Biochemist: The starting design is an 87-residue minibinder against an S1 motif domain-containing protein from Trichinella.

Target sequence: METYYDDISRLSLESSADEPPNLVIPGCVIVDGQKYLRGHGTYFNDNGELLVSTVGIAKKTNKFICIETVRSRYCGSVGDFVIGRVVEVLQKRWKVDVNARLNAILLLSSVNLPGGELVEDEQWMRENLVEGDLISAEVMSVYADGSLSLQLRDIHRKLNQGVLVSVPSFLIKKRKVHLHHFPCKITVSFGINGNIWIAPTDEEEKDCSSSGFMDIIQSLTYDTHDNIARFRNCCCLLAENKVMLFEKSLWLAYEYSLAYKVL

Starting binder: GLREFLEELFEEFPDYFKDKGPDIFRKLMSGEMTPFDFMNMVREDPNIEPKVRRRVLNRINDFMEEQISEMEIRELYEEQLPGLKNN

Here is the predicted structure of the unmutated complex.
Amino acid sequence: METYYDDISRLSLESSADEPPNLVIPGCVIVDGQKYLRGHGTYFNDNGELLVSTVGIAKKTNKFICIETVRSRYCGSVGDFVIGRVVEVLQKRWKVDVNARLNAILLLSSVNLPGGELVEDEQWMRENLVEGDLISAEVMSVYADGSLSLQLRDIHRKLNQGVLVSVPSFLIKKRKVHLHHFPCKITVSFGINGNIWIAPTDEEEKDCSSSGFMDIIQSLTYDTHDNIARFRNCCCLLAENKVMLFEKSLWLAYEYSLAYKVL
Amino acid sequence: GLREFLEELFEEFPDYFKDKGPDIFRKLMSGEMTPFDFMNMVREDPNIEPKVRRRVLNRINDFMEEQISEMEIRELYEEQLPGLKNN
């Protein structure tokens, strides 16, 4: 059974400050949609109409129509790359906070181990992932109660030696590639759930016994920490100004921060 | 930029742009047509396959979003933060 929206689902965005906010629900058609670009929470149908895909308040931002949700909760979709924090170790599974309405579930069987061997018990699980640990993962499915199921593929793993930045998920631009290596030896992972991981790019350093090498490594590490802080500050600045976050916007902000000596 | 985007777009949807592409390219590069005008042309085209319409609209929208984001960042650092540089 479909809910009837046709007559009441038409939305005009011409409002004064004295009018109530434009609360919208999925399926609402934006009146005069040809005047606007698709923003967060809206989509084009096959007829070129602009429709609402989520519950919230419709706002005109520049030429975009965006839907601001009452809560900035991640609404998961299968295949999404997310970054989450383990909140509970259970029998044969972990609960993971991915900024969704419910904690996600990572089944032990959904962790791809080298060699394909079965993992037996909670002792192995706690040796590898415990409460507080950060992971990158892919959304595998959605359970009947709406909670998300996660999986770890070869490119998804426990995250170490970096900084987590959390922003509203609607600011993350969905990209085919979520992990980006920048020329300044920083790697950024954009979780579609709003969690951004900023870390040094993994270097394949050879074993070195030179004493002078220690000074070089310390200098690079110092510069790397400064760059991590700069990327973190750029993410925060873009988020505060509601600028979409993706590899190109973050890099441009980084370059401007250096040129204008901001940070 | 715009040139590279159009080349990629026309290669992605060759059947739709085979005969239309050169004229669209010329109008967009000369400024006779804006990307927004291009979107509305696609939106209103009665002869386009519906799924192709949706996909082309999404591609143009994504390009516009990137251009607008770059402008917003430039304005943020050049206009809203210059006082920090003078200190």

How does it sit?

Structural biologist: The binder's long helix 4 runs from target L37, R38 and F44, past the basic K173, R175 and K248, to a largely hydrophobic surface around A253 and Y256. Its helix 3 lies against target Q34 to L37. All structures and outcomes here are computed predictions, untested by experiment.

Biochemist: The first round is I73V in the binder. What happens?

Structural biologist: I73, on helix 4, contacts target L238, V243, S249, L252 and A253. With valine, predicted affinity is higher, and this becomes the working design. V73 keeps only S249, L252 and A253, while binder E72 picks up target V243. The smaller side chain may let the helix settle more comfortably.

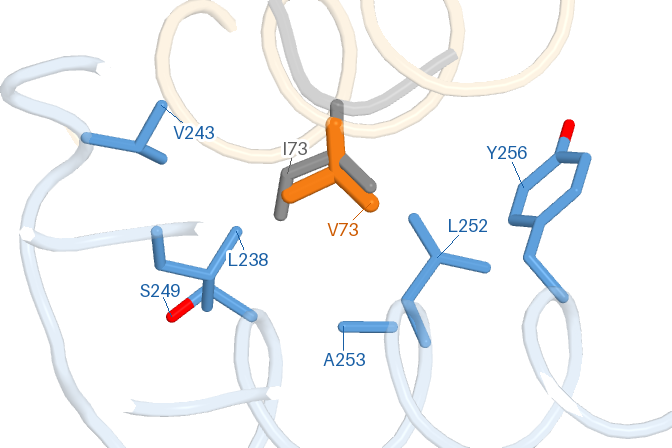
I73V, with the old side chain gray, the new one orange, and target residues including S249, L252 and A253 blue. In every panel, a dashed line is a polar contact in that particular model; the description keeps to bonds found in a majority of the models.

Biochemist: What about L76I, a turn further along?

Structural biologist: L76 rests against target L237 and N241. Predicted affinity is about the same, so leucine stays. Isoleucine reaches the same partners, suggesting that either branching pattern fits.

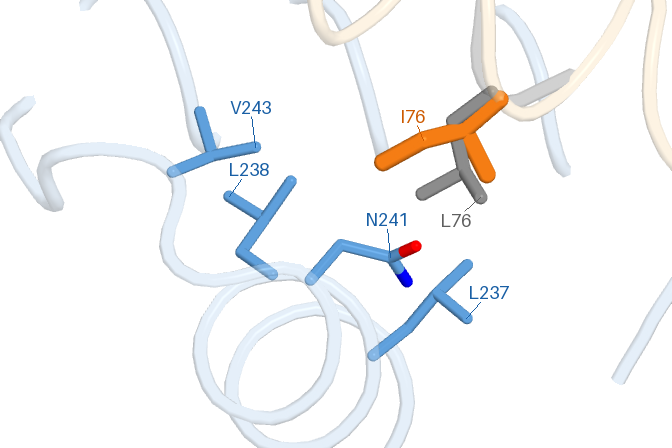
L76I beside target L237, L238, N241 and V243.

Biochemist: And L81Y?

Structural biologist: This loop leucine only grazes target L237, Y260 and L263. The modelled interface holds level, and the replacement is dropped. Tyrosine reaches target V262, but binder E78 loses its hydrogen bond to target Y256, perhaps cancelling any gain.

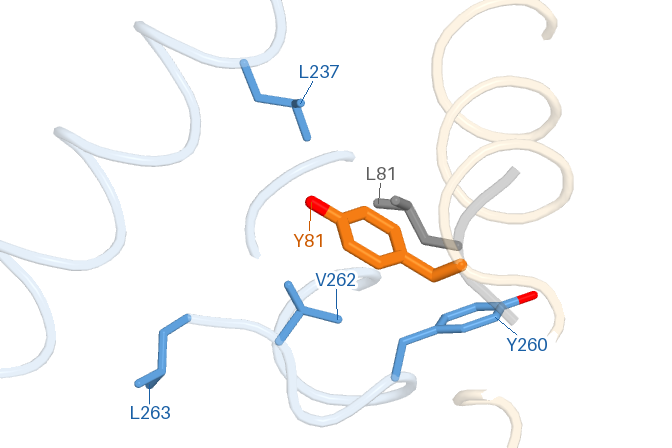
L81Y with target L237, Y260, V262 and L263.

Biochemist: What does K85S do?

Structural biologist: K85, on helix 5, lies against target A259 and Y260. Predicted affinity hardly moves, so lysine remains. Serine makes no lasting contact, while binder L81 now meets Y260, so the lysine's contribution seems easily replaced.

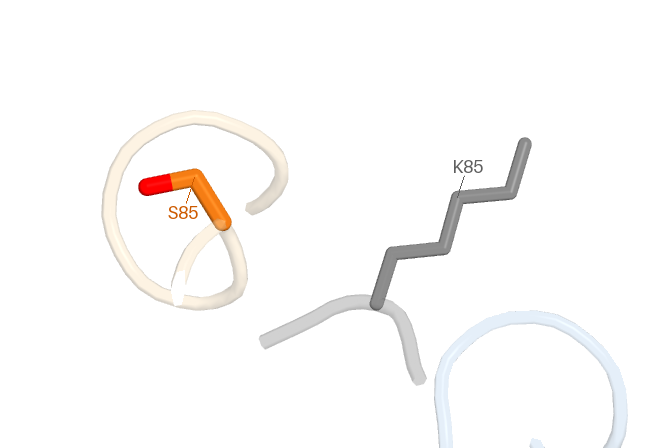
K85S, with the old binder overlaid on the new pose and no target residue near enough to draw.

Biochemist: How does D62W fare?

Structural biologist: D62, on helix 4, forms salt bridges with target R38 and K173. The modelled interface deteriorates, and aspartate stays. Tryptophan leans on target K173 and R175, with a hydrogen bond from its backbone to K173, but that probably cannot repay the lost charge pairing.

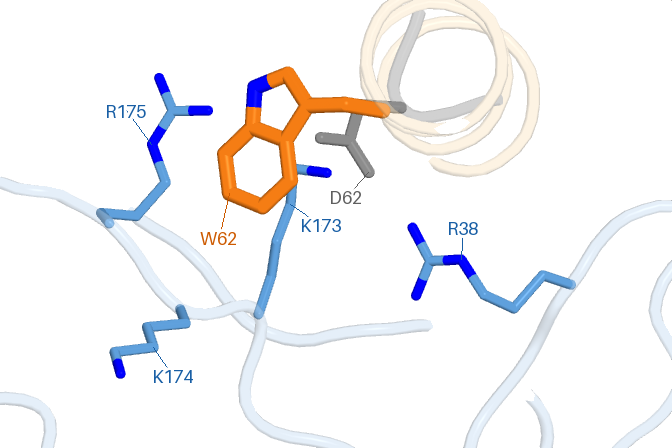
D62W among target R38, K173, K174 and R175.

Biochemist: And E66K, on the next turn?

Structural biologist: E66 pairs with target R175 and K248 and touches K173 and F246. Predicted affinity is lower, so glutamate is retained. Lysine keeps only the F246 contact, and its positive charge is likely repelled by this basic patch.

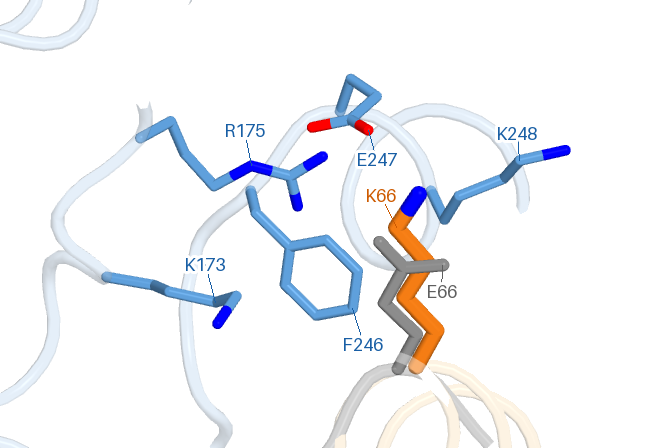
E66K near target K173, R175, F246 and K248.

Biochemist: What happens with E66D, Y77F and K85R together?

Structural biologist: E66 and K85 have the partners just described. Y77, on helix 4, contacts target L237, A253, Y256, Y260 and L263, and hydrogen-bonds to the A253 backbone. Predicted affinity is essentially unchanged, and none is carried forward. D66 forms salt bridges with target K173, R175 and K248, F77 fills much the same site without the hydroxyl, and R85 touches Y260. Preserving charge and aromatic character seems sufficient, though opposing effects could be hidden.

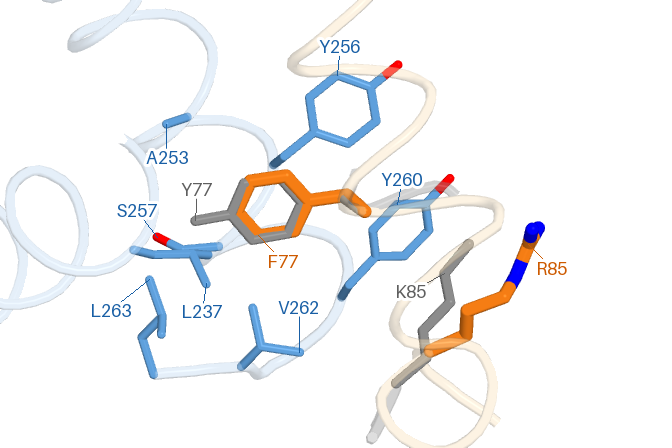
Y77F and K85R with target residues including L237, A253, Y256 and Y260.

Biochemist: What about D62Y?

Structural biologist: The aspartate again starts out paired with target R38 and K173. Tyrosine gives lower predicted affinity and is set aside. It contacts K173 and hydrogen-bonds to target R175 and the K174 backbone, but the salt bridges are gone. Both aromatic replacements point to a need for negative charge here, although their bulk may also matter.

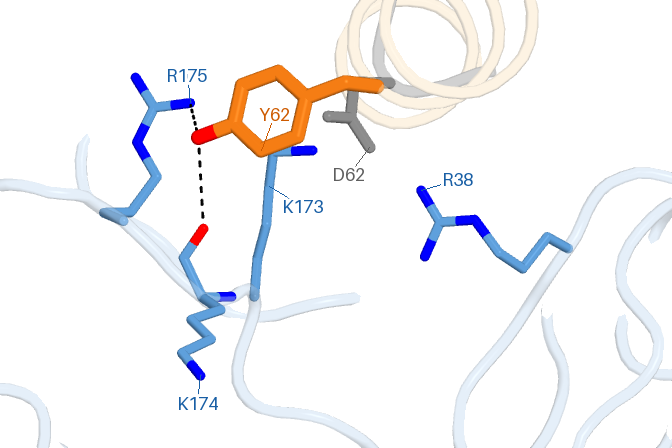
D62Y beside target R38, K173, K174 and R175.

Biochemist: The next round combines F36I, R53P and E65L. How does it go?

Structural biologist: Binder F36, on helix 3, covers target Q34 to L37. On helix 4, R53 hydrogen-bonds to the backbone of target D46 and touches N47, while E65 pairs with target K173 and touches F64. The modelled interface deteriorates sharply, and all are discarded. The binder shifts, bringing I36 to target Y222 and L65 to target Q161, G162 and V163, with P53 lacking a stable partner. Proline may disrupt the helix, and leucine removes a salt bridge, but their effects cannot be separated.

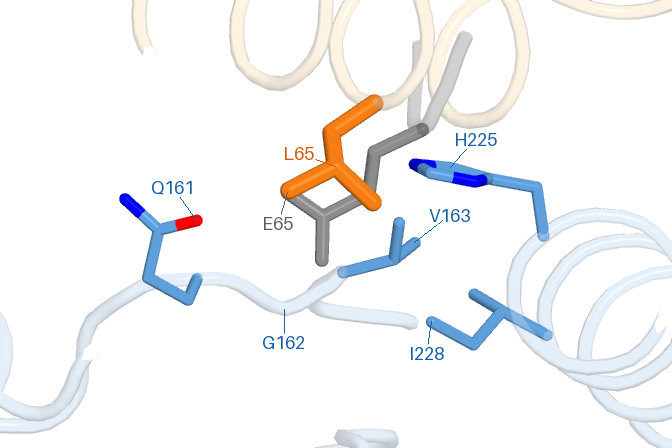
E65L near target Q161, G162 and V163, with the old binder overlaid on the new pose.

Biochemist: And R53H, L57W and E78D?

Structural biologist: All lie on helix 4: R53 meets target D46 and N47, L57 touches target F44, and E78 hydrogen-bonds to target Y256. Predicted affinity is far lower, so the working design stands. W57 still touches F44, but H53 disengages and D78 only brushes Y256. Helix 3 also loses contacts with target Q34 and F44. Shorter side chains may fail to reach, or tryptophan may crowd its neighbors; no single cause is isolated.

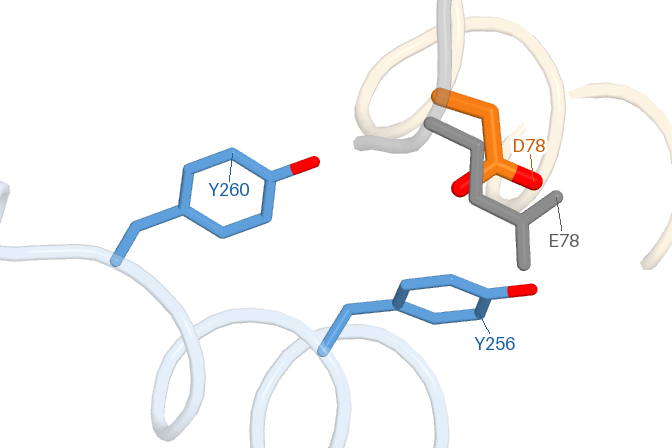
E78D with target Y256 and Y260.

Biochemist: What does L81A do?

Structural biologist: L81 sits at the fringe of target L237, Y260 and L263. The modelled interface is comparable, and leucine stays. Alanine touches Y260, while binder E78 loses target Y256. With both large and small replacements tolerated, this loop position probably contributes little.

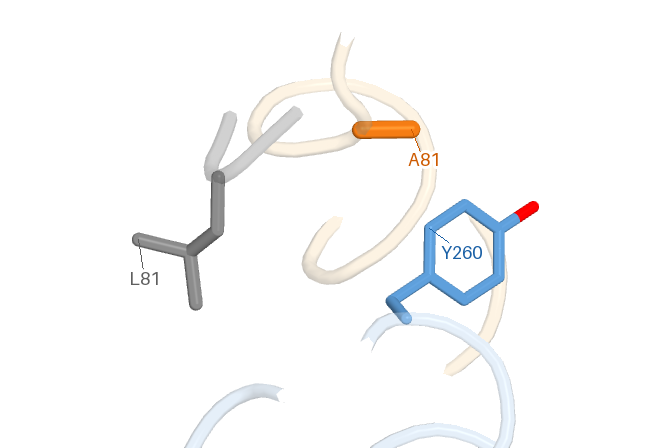
L81A beside target Y260, with the old binder overlaid on the new pose.

Biochemist: And F36G?

Structural biologist: The binder's ring spans target Q34, K35, Y36 and L37. Predicted affinity stays about level, and phenylalanine is kept. Glycine has no persistent contact, and binder N40 loses its hydrogen bond to the Q34 backbone. The contacts don't explain why this costs so little.

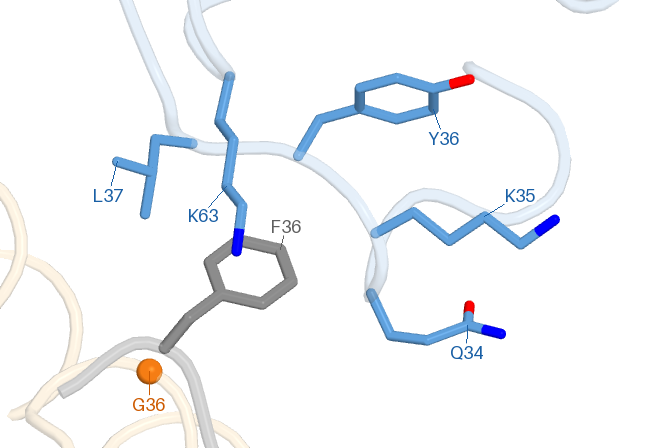
F36G with target Q34, K35, Y36, L37 and K63.

Biochemist: How about R74K?

Structural biologist: R74, on helix 4, lies along target L252 and Y256. There is no appreciable change in predicted affinity, so arginine remains. Lysine keeps only Y256, suggesting that the L252 contact is dispensable here.

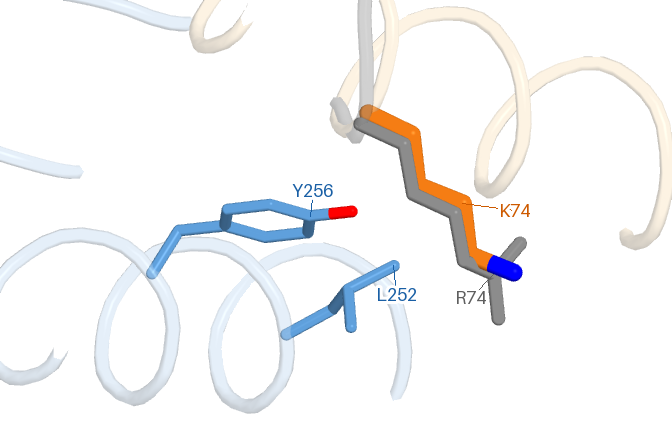
R74K beside target L252 and Y256.

Biochemist: What comes of M39L, E72Q and Y77F?

Structural biologist: M39, on helix 3, contacts target L37 and F44. E72 hydrogen-bonds to target N62 and touches V243, and Y77 occupies the site around target A253. The modelled interface improves, and all three enter the working design. L39 only skims its partners, Q72 keeps V243 without the hydrogen bond, and F77 nestles among target L237, A253, Y256, S257 and Y260. Shedding a charge and a hydroxyl may make burial easier, but no one replacement can take the credit.

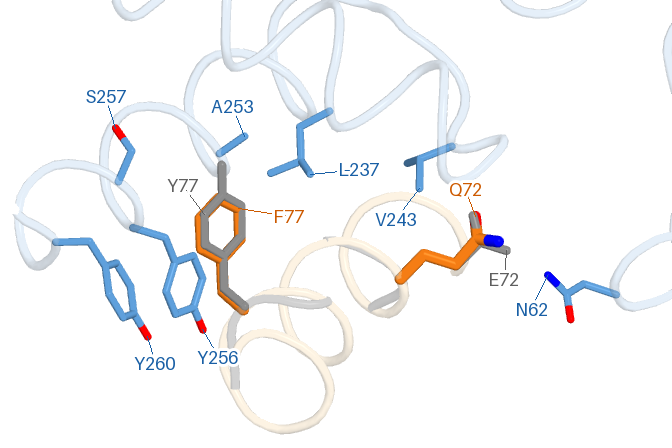
Y77F and E72Q with target residues including N62, V243, A253 and Y256.

Biochemist: And K85E on that background?

Structural biologist: K85 now touches just target Y260. Predicted affinity is much the same, so lysine stays. Glutamate scarcely reaches Y260, and charge appears to matter little at this edge.

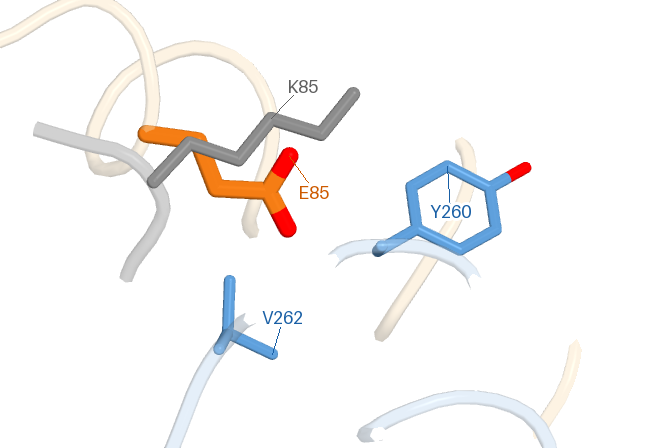
K85E near target Y260 and V262.

Biochemist: What about N58Q, E66W and L76Q?

Structural biologist: Along helix 4, N58 hydrogen-bonds to target R38, E66 pairs with target R175 and K248, and L76 contacts target L237 and N241. Predicted affinity is much lower, and the set is rejected. The binder can no longer be placed reliably, so its new contacts are unknown. Losing the acid at 66 is a plausible contributor, given E66K, but the other replacements may share the blame.

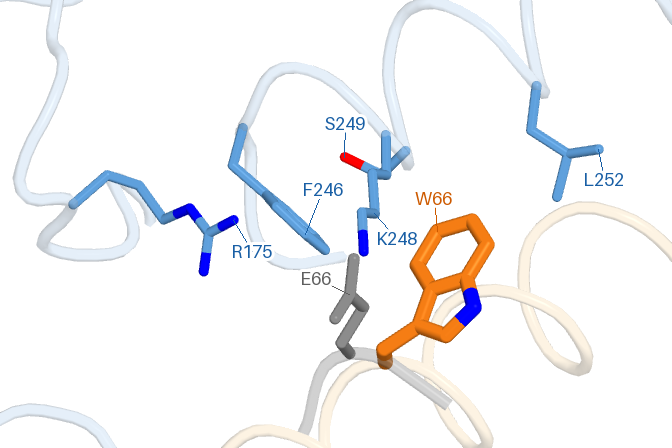
E66W with target residues including R175, F246 and K248.

Biochemist: What does I68F do?

Structural biologist: I68, midway along helix 4, touches target F64. With phenylalanine the modelled interface improves, and the replacement is kept. The ring retains F64 and also reaches target T61 and N62, probably covering surface that isoleucine leaves open.

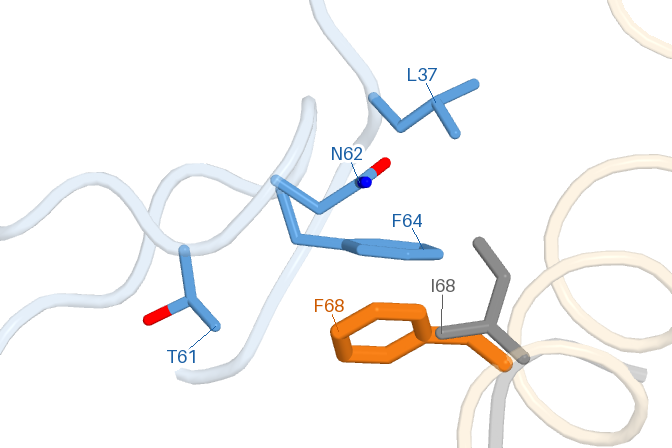
I68F among target L37, T61, N62 and F64.

Biochemist: Which design ranks highest overall?

Structural biologist: The one carrying M39L, I68F, E72Q, I73V and Y77F. Its predicted affinity is far higher than the starting design's, and its interface is modelled with confidence.

Final binder: GLREFLEELFEEFPDYFKDKGPDIFRKLMSGEMTPFDFLNMVREDPNIEPKVRRRVLNRINDFMEEQFSEMQVRELFEEQLPGLKNN

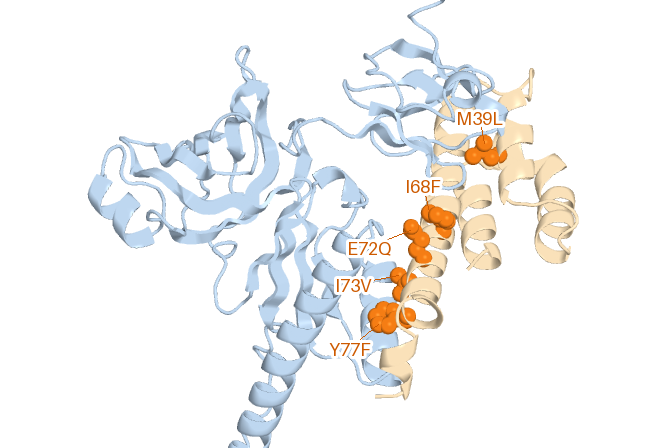
The whole final complex, with the target pale blue, the binder pale orange and side chains that differ from the start as orange spheres.

Biochemist: So what does this target want from a binder?

Structural biologist: The predictions favor a long helix with acids at binder positions 62 and 66, facing target R38, K173, R175 and K248. They favor phenylalanine at 68 against target F64, and a compact valine at 73 against target L252 and A253. The best design also has a branched hydrophobic residue at 76 and an aromatic ring at 77, though F77, L39 and Q72 are supported only as a group.

Binder positions 36, 74, 81 and 85 look tolerant of the single replacements tried. The predictions argue against bulky aromatics at 62 and positive charge at 66. More tentatively, they favor preserving binder R53, L57, N58, E65 and E78 and keeping proline out of helix 4, since those changes appear only in combinations that fare badly.